# Reading a nanobody interface, mutant by mutant

Target, a nucleotidyltransferase substrate binding protein from Megasphaera (possibly one domain of it): MKTIDLFSQGLNDFSSLQKEDLSNVFILHGIVHWFMDEFDLGQQVFRDYLSESNPSLAISLTPKELILDAYERHLFVDESVWLSMLKDRYRPDCTEPVEEKVQRITRYYVPAFESMIEALEN

Starting nanobody: QVQLVESGGGLVQAGGSLRLSCAASGYGFSIIVMGWFRQAPGKEREGVAAMVIENGLKLYADSVKGRFTISRDKGKNTVYLQMDSLKPEDTATYYCAAVIKSIGGSYRLQWGQGTQVTVSS

The predicted pose of the binder on its target:
């Protein structure tokens, strides 16, 4: 199964979590974990595309460099949003209420994932 | 295919202690969050304690902070709730709950059957 197919399936799995009671802190932490998985899959999609033309570069780029390279290749549209995701994935604010993080995921990150899939289909 | 099995409930006098355990059994899943809810008769179910498995973050309801401690066995899918300084208002059915991720990638909230804790004055 290709990485892009797993990424698309992950968006469908998110719908299952959204149907649960979002006031439930268990569900909120489940959504945060889903986001981390989905972001990692997105990064792997970017790495797979780069590997087709430049395998050495694909394994040497940091996560930030990979996002910037993928943006230059037109693999996604929302550069600033993906860089915000990077911060949440690797340098999360431990003092931030989980409700605020989930709101950012649902409001900004999920649409950016959807936009990536749309961009790659065109 | 995932079952949550609680044990350790019972009758105890105010000021006493109980330890609940919950074991998750089955194959093909990862546990993301695991912990405890409780429901007293005529009241809504409320969260008591939870652990985010990946980073060990522990969460407690304000009403139990300092009295209850959630813990896990390293390498096992088992969590414990040590309940000290019990009060009559802690009387409830205690449910183990977990957010699980299947190998296929789907997420769901799984519930145990519940165990009764009764604290007498």
């Amino acid at each position: 199964m290709k990485t892009i197919d797993l990424f698309s399936q992950g968006l469908n799995d998110f719908s299952s979590l959204q149907k649960e009671d979002l006031s439930n802190v268990f569900i909120l932490h489940g959504i945060v974990h889903w986001f981390m998985d989905e972001f990692d899959l997105g990064q792997q999609v970017f790495r797979d595309y780069l590997s087709e033309s430049n395998p050495s570069l694909a394994i040497s780029l940091t996560p930030k460099e990979l996002i910037l390279d993928a943006y230059e290749r037109h693999l996604f549209v929302d550069e600033s949003v993906w860089l915000s995701m990077l911060k949440d994935r690797y340098r999360p604010d431990c003092t931030e209420p989980v409700e605020e993080k989930v709101q950012r995921i649902t409001r900004y990150y999920v649409p950016a994932f959807e936009s990536m899939i749309e961009a790659l289909e065109n | 295919q995932v079952q949550l099995v609680e044990s350790g409930g019972g009758l105890v006098q105010a000021g006493g202690s109980l330890r609940l355990s919950c074991a998750a059994s089955g194959y093909g899943f990862s546990i993301i969050v695991m912990g405890w809810f409780r429901q007293a008769p005529g009241k809504e179910r409320e969260g008591v304690a939870a652990m985010v498995i990946e980073n060990g973050l522990k969460l407690y309801a304000d009403s139990v902070k300092g009295r209850f401690t959630i813990s896990r066995d390293k390498g096992k899918n088992t969590v414990y709730l040590q309940m000290d300084s019990l009060k009559p208002e802690d009387t409830a059915t205690y449910y183990c709950a977990a957010v699980i991720k299947s190998i296929g990638g789907s997420y769901r909230l799984q519930w145990g059957q519940g165990t009764q804790v009764t604290v007498s004055s």

The site is mostly helical. The target offers a hydrophobic patch around Leu17, Phe26 and Ile27, bordered by His29, His33 and Trp34, and a more polar area with Gln9, Asp13, Asp37 and Glu38. All three of the binder's CDR loops make contact, as does its framework Phe37. Numbering is sequential along each chain and follows no antibody scheme.

Every structure and effect described here is a computer prediction, and none has been measured. Each mutant is built from the best design so far, the incumbent, and compared with it.

## The rim and the Phe26 patch

Q: L57N/G104K changes a CDR2 leucine that grazes the target's His29 and a CDR3 glycine that brushes its Gln9 and Asp13. Is this a predicted gain or loss for binding?

A: Seemingly neither, and the starting design remains the incumbent. Asn57 has no lasting contact, and Lys104 only skims the target's Asp13. Both probably lie too far out to matter much here.

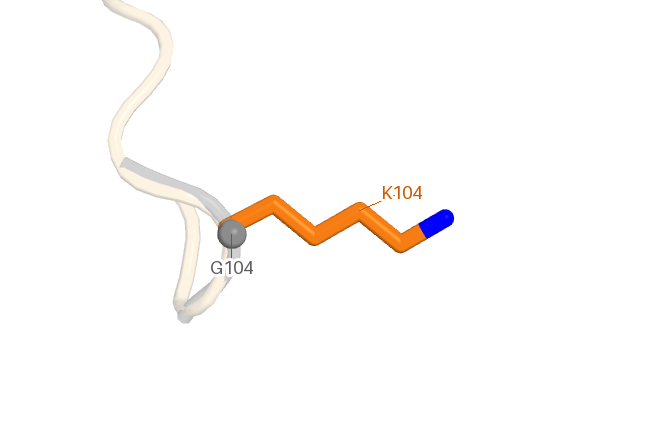
G104K, with no target residue near enough to draw; close-ups show old side chains in gray, new ones in orange and target residues in blue. Throughout, dashed lines are the polar contacts of just the one model drawn; the text follows the consensus of the predictions, so the two can differ.

Q: The binder's Ile32, in CDR1, rests against the target's His33. Is I32E bad news for predicted binding?

A: Yes, very bad, and it is dropped. The mutant cannot be placed on the target with confidence. A charged carboxylate is presumably a poor substitute for a nonpolar surface against the histidine ring.

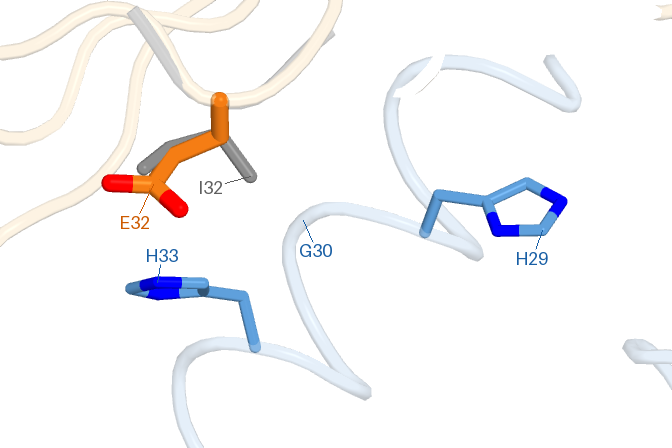
I32E laid onto the earlier design's pose, with the target's His29, Gly30 and His33.

Q: Leu109, in CDR3, packs against the target's Phe26 and Ile27. How is predicted binding affected by L109I?

A: Negatively, so leucine stays. Ile109 keeps the target's Ile27 and reaches Glu20, but loses Phe26. The two side chains are isomers, which suggests that shape matters: branching nearer the backbone may fit this patch less well.

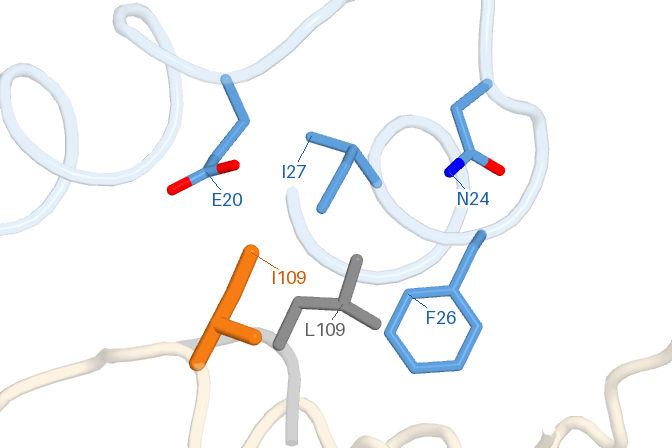
L109I with the target's Glu20, Asn24, Phe26 and Ile27.

Q: In G35P/A98S, the CDR1 glycine hardly reaches the target's Phe26, and the CDR3 alanine has no regular partner. Should we expect a gain or a loss?

A: A wash, by the prediction, and neither mutation is kept. The new residues are no more engaged than the old, but their surroundings shift. The binder's Val33, Phe37 and Val99 leave the target's Phe26, while binder Phe37, Leu57 and Leu59 pick up target Ile27, His29 and Phe26, respectively. These changes may cancel.

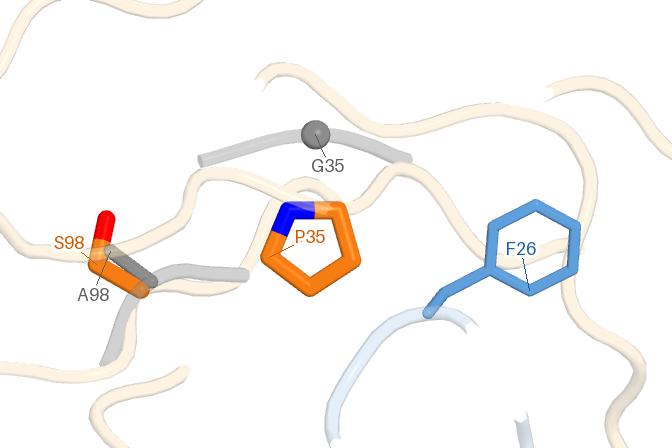
G35P/A98S beside the target's Phe26, with the old binder laid onto the new pose.

Q: Val99, in CDR3, lies against the target's Phe26. Does V99G spell trouble for modelled binding?

A: Yes, serious trouble, and valine stays. No reliable binding arrangement emerges. Removing the side chain probably leaves a gap over the hydrophobic patch, and glycine may also loosen the base of the loop.

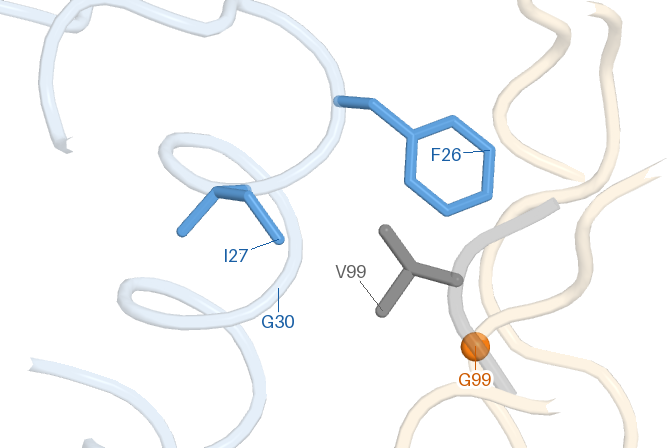
V99G with the target's Phe26, Ile27 and Gly30.

## The tip of CDR3

Q: The binder's Gly105 just brushes the target's Asp13. Its Tyr107 packs against the target's Leu17 and Trp34, and hydrogen-bonds to His33, Asp37 and the Trp34 backbone. What does G105N/Y107W do to predicted binding?

A: It improves it greatly, and this mutant becomes the incumbent. Asn105 nestles against the target's Leu6 and hydrogen-bonds to the Leu6 backbone and Glu38, while its own backbone bonds to that of Gly10. Trp107 trades the tyrosine's hydrogen bonds for packing across the target's Leu17, His33, Trp34 and Asp37, and its backbone bonds to Asp13. The binder's Val99 also meets the target's Gly30. A polar anchor beside a broad ring plausibly seats the loop better, though the credit cannot be divided between them.

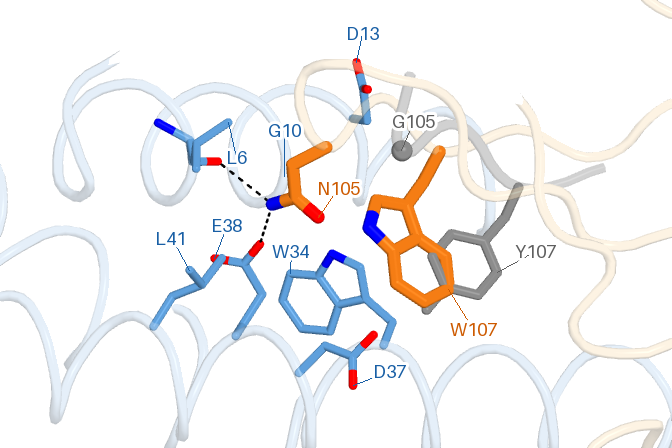
G105N/Y107W with the target's Leu6, Gly10, Asp13, Trp34, Asp37, Glu38 and Leu41.

Q: L59D/N105D replaces a CDR2 leucine resting on the target's His29 and the asparagine bonded to its Leu6, Gly10 and Glu38. Is the computed result a gain or a loss?

A: A large loss, and both are discarded. Asp59 touches the target's Val25 and His29, hydrogen-bonding to the latter, but Asp105 only grazes Leu6, Asp13 and Leu41. The binder's Trp107 also slips off the target's Leu17. Aspartate lacks asparagine's hydrogen-bond donor and may be repelled by this acidic area, although either mutation could contribute.

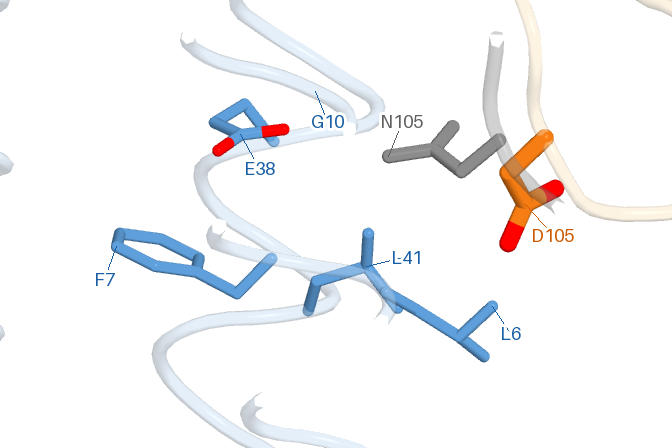
N105D with the target's Leu6, Phe7, Gly10, Glu38 and Leu41.

## The base of CDR3 and the periphery

Q: Ala97, at the start of CDR3, makes no consistent contact with the target. Is A97W bad news for predicted binding?

A: No, it is good news, and A97W joins the incumbent. Trp97 packs against the target's Phe26 and Ile27, probably covering nonpolar surface that alanine is too short to reach. The binder's Arg45 also gains a salt bridge to the target's Glu20.

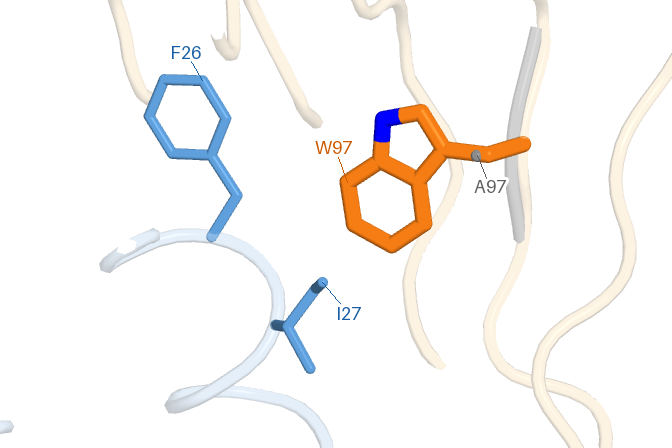
A97W with the target's Phe26 and Ile27.

Q: The binder's Leu57 still only skims the target's His29. How does L57N alone affect modelled binding?

A: It doesn't, really, and the incumbent stands. Asn57 finds no steady partner, and the binder's Val52 loses its packing against the target's His29. As before, this leucine appears to contribute little.

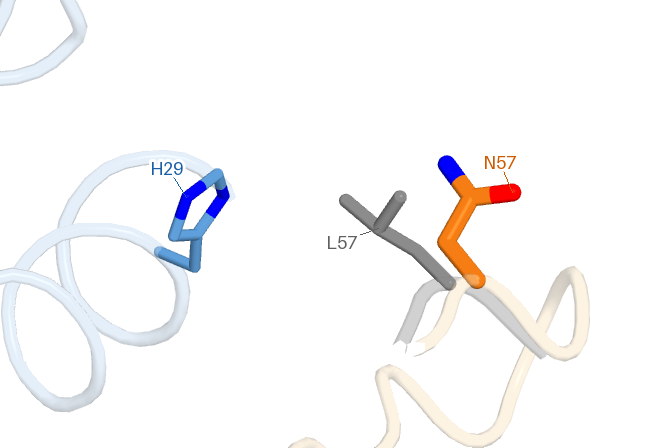
L57N with the target's His29.

Q: Arg108, in CDR3, makes glancing contact with the target's Leu17. Is R108S an expected gain or loss?

A: Seemingly neither, so arginine stays. Ser108 touches the target's Leu17 just as lightly, suggesting that the interface makes little use of length or charge here.

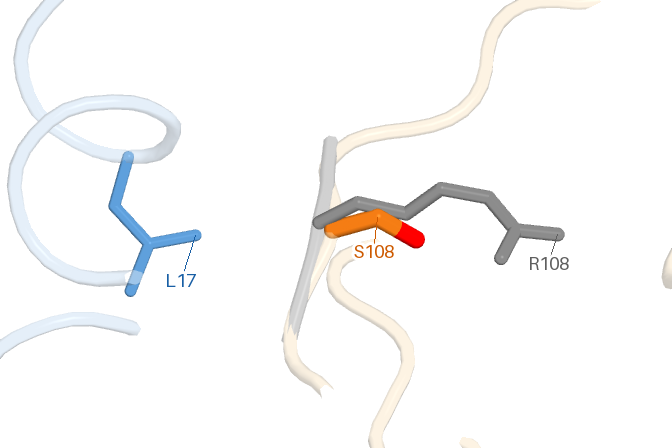
R108S with the target's Leu17.

## CDR2 and CDR3 on either side of the site

Q: L57Y/N105I alters the leucine at the edge of the target's His29 and the asparagine bonded to its Leu6, Gly10 and Glu38. Is that bad news for computed binding?

A: Yes, very, and neither is kept. The prediction settles on no trustworthy complex. Isoleucine cannot make asparagine's side-chain hydrogen bonds, which is a likely cause, but harm from the bulky Tyr57 cannot be excluded.

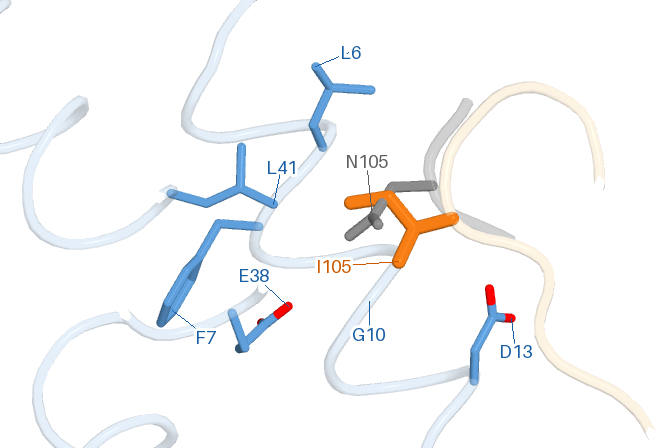
N105I with the target's Leu6, Phe7, Gly10, Asp13, Glu38 and Leu41.

Q: Ala50, in CDR2, sits against the target's Phe26, while the binder's Gly104 now brushes target Met1, Leu6 and Gln9. How does predicted binding respond to A50W/G104Y?

A: It falls sharply, and both are dropped. Trp50 still touches the target's Phe26 and Tyr104 packs against Met1, but the binder's Val33, Arg45 and Glu54 lose their holds on the target's His29, Glu20 and His33, respectively. Tryptophan may crowd a space that alanine already fills, though the two mutations are not tested separately.

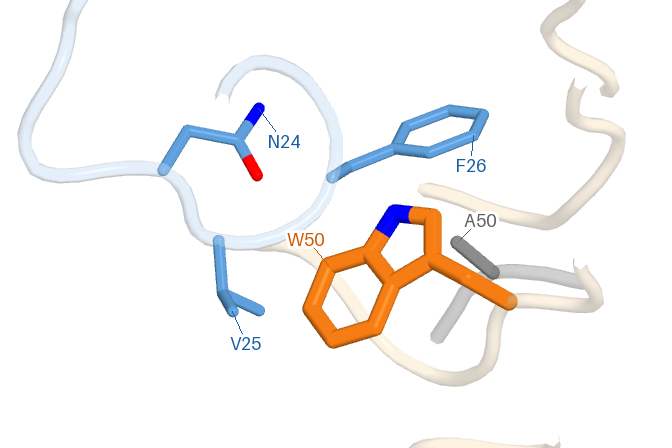
A50W with the target's Asn24, Val25 and Phe26.

Q: N105Y, by itself, replaces the binder's link to the target's Leu6, Gly10 and Glu38. Is it a modelled gain or loss?

A: A loss, so asparagine stays. Tyr105 packs against the target's Leu6 without any of the hydrogen bonds. The binder's Ser106 loses its bond to the target's Asp13, and its Arg45 loses the bridge to Glu20. Together with the aspartate and isoleucine mutants, this points to a need for a small, neutral amide.

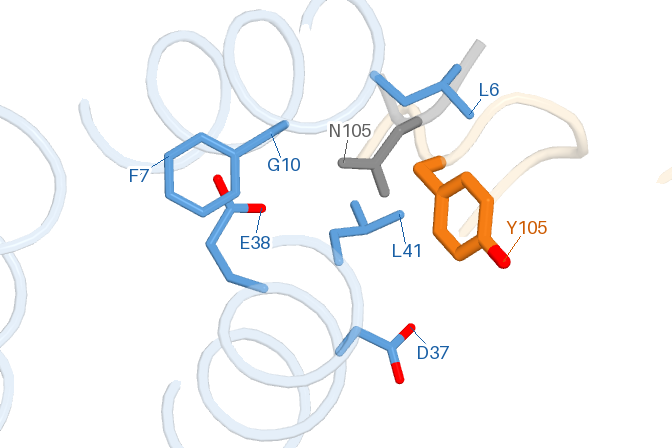
N105Y with the target's Leu6, Phe7, Gly10, Asp37, Glu38 and Leu41.

Q: The binder's Leu59 now lies across the target's Phe26 and His29. Is L59S bad news for expected binding?

A: Yes, and it is set aside. Ser59 keeps the target's Phe26 but loses His29, and the binder's Glu54 gives up its hydrogen bond to the target's His33. Serine is probably too small and polar to cover both rings.

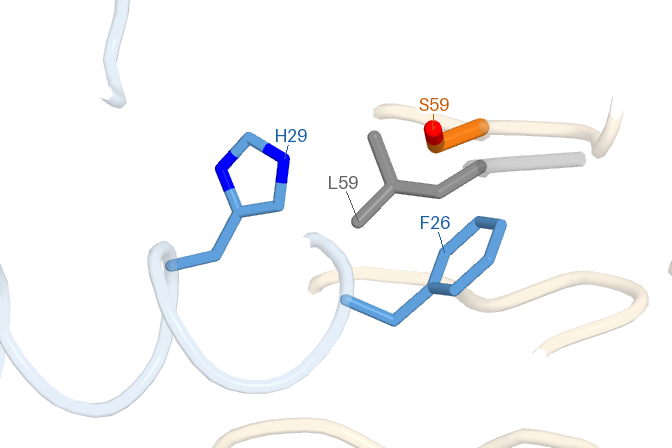
L59S with the target's Phe26 and His29.

Q: How is predicted binding affected by L59F, at that same leucine against the target's Phe26 and His29?

A: Negatively, and leucine is retained. Phe59 touches both residues, so its own contacts do not explain the decline, though the binder's Glu54 stops packing against the target's His33. With aspartate and serine also in poorer mutants, leucine's particular size and shape may be what suits this spot.

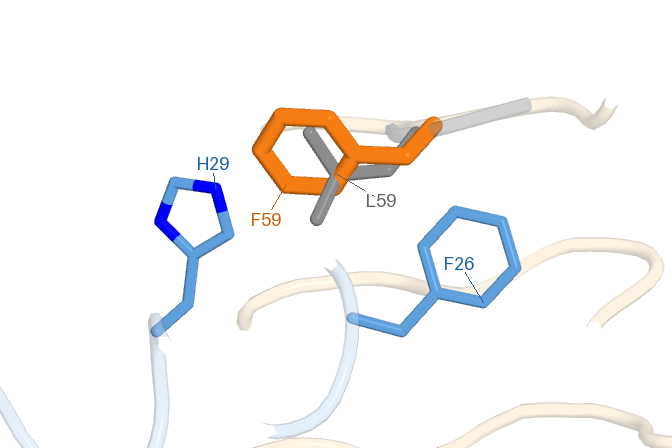
L59F with the target's Phe26 and His29.

Q: The binder's Val99 now packs against the target's Gly30, and its Ser106 hydrogen-bonds to the target's Asp13. Is V99F/S106R a predicted gain or loss?

A: A gain, and it becomes the incumbent. Phe99 spreads over the target's Leu17, Ile27, Gly30 and Ile31. Arg106 lies along the target's Gln9 and forms a salt bridge with Asp13. The binder's Gly104 backbone now bonds to target Gln9, and its Asn105 reaches target Leu41. In exchange, binder Arg45 leaves target Glu20, while Glu54 and Trp107 stop packing against target His33 and Leu17. Fuller hydrophobic filling and a matched charge could both help, but neither is isolated.

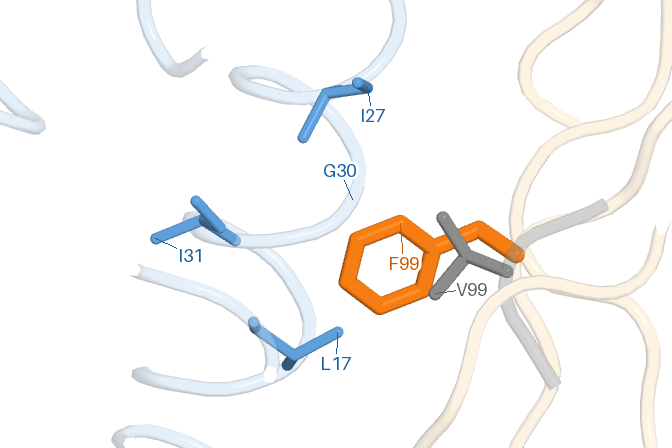
V99F with the target's Leu17, Ile27, Gly30 and Ile31.

## The whole interface

The best design carries A97W/V99F/G105N/S106R/Y107W. It is predicted to bind far better than the starting nanobody, with a confidently modelled interface.

Its sequence: QVQLVESGGGLVQAGGSLRLSCAASGYGFSIIVMGWFRQAPGKEREGVAAMVIENGLKLYADSVKGRFTISRDKGKNTVYLQMDSLKPEDTATYYCWAFIKSIGNRWRLQWGQGTQVTVSS

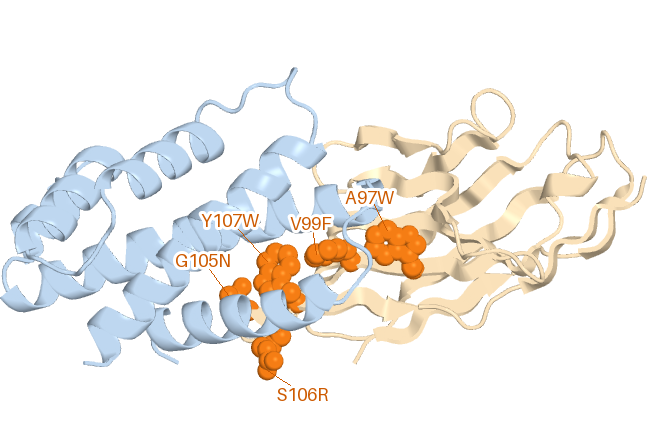
The final complex, with the target in pale blue, the binder in pale orange and side chains that differ from the start as orange spheres.

The predictions favor covering the target's hydrophobic patch, from Leu17 through Phe26 and Ile27 to Ile31, with the binder's Trp97, Phe99 and Leu109. Of these, Trp97 improves the design on its own, while Phe99 arrives with a partner. Around the target's Phe26, His29 and His33, they favor keeping the binder's Ile32, Leu59 and probably the small Ala50.

On the polar side, they favor Asn105 as a neutral hydrogen-bonding anchor, with Trp107 against the target's His33 and Trp34. The best design also pairs binder Arg106 and Lys101 with target Asp13 and Asp37, though neither salt bridge is tested alone. Binder positions 57 and 108 tolerate the small polar residues tried.

The predictions disfavor an acid at binder position 32, glycine at 99, isoleucine at 109 and every replacement tried for Leu59 or Asn105. Added bulk seems to pay where there is uncovered nonpolar surface to reach, and to be risky where a side chain already fits.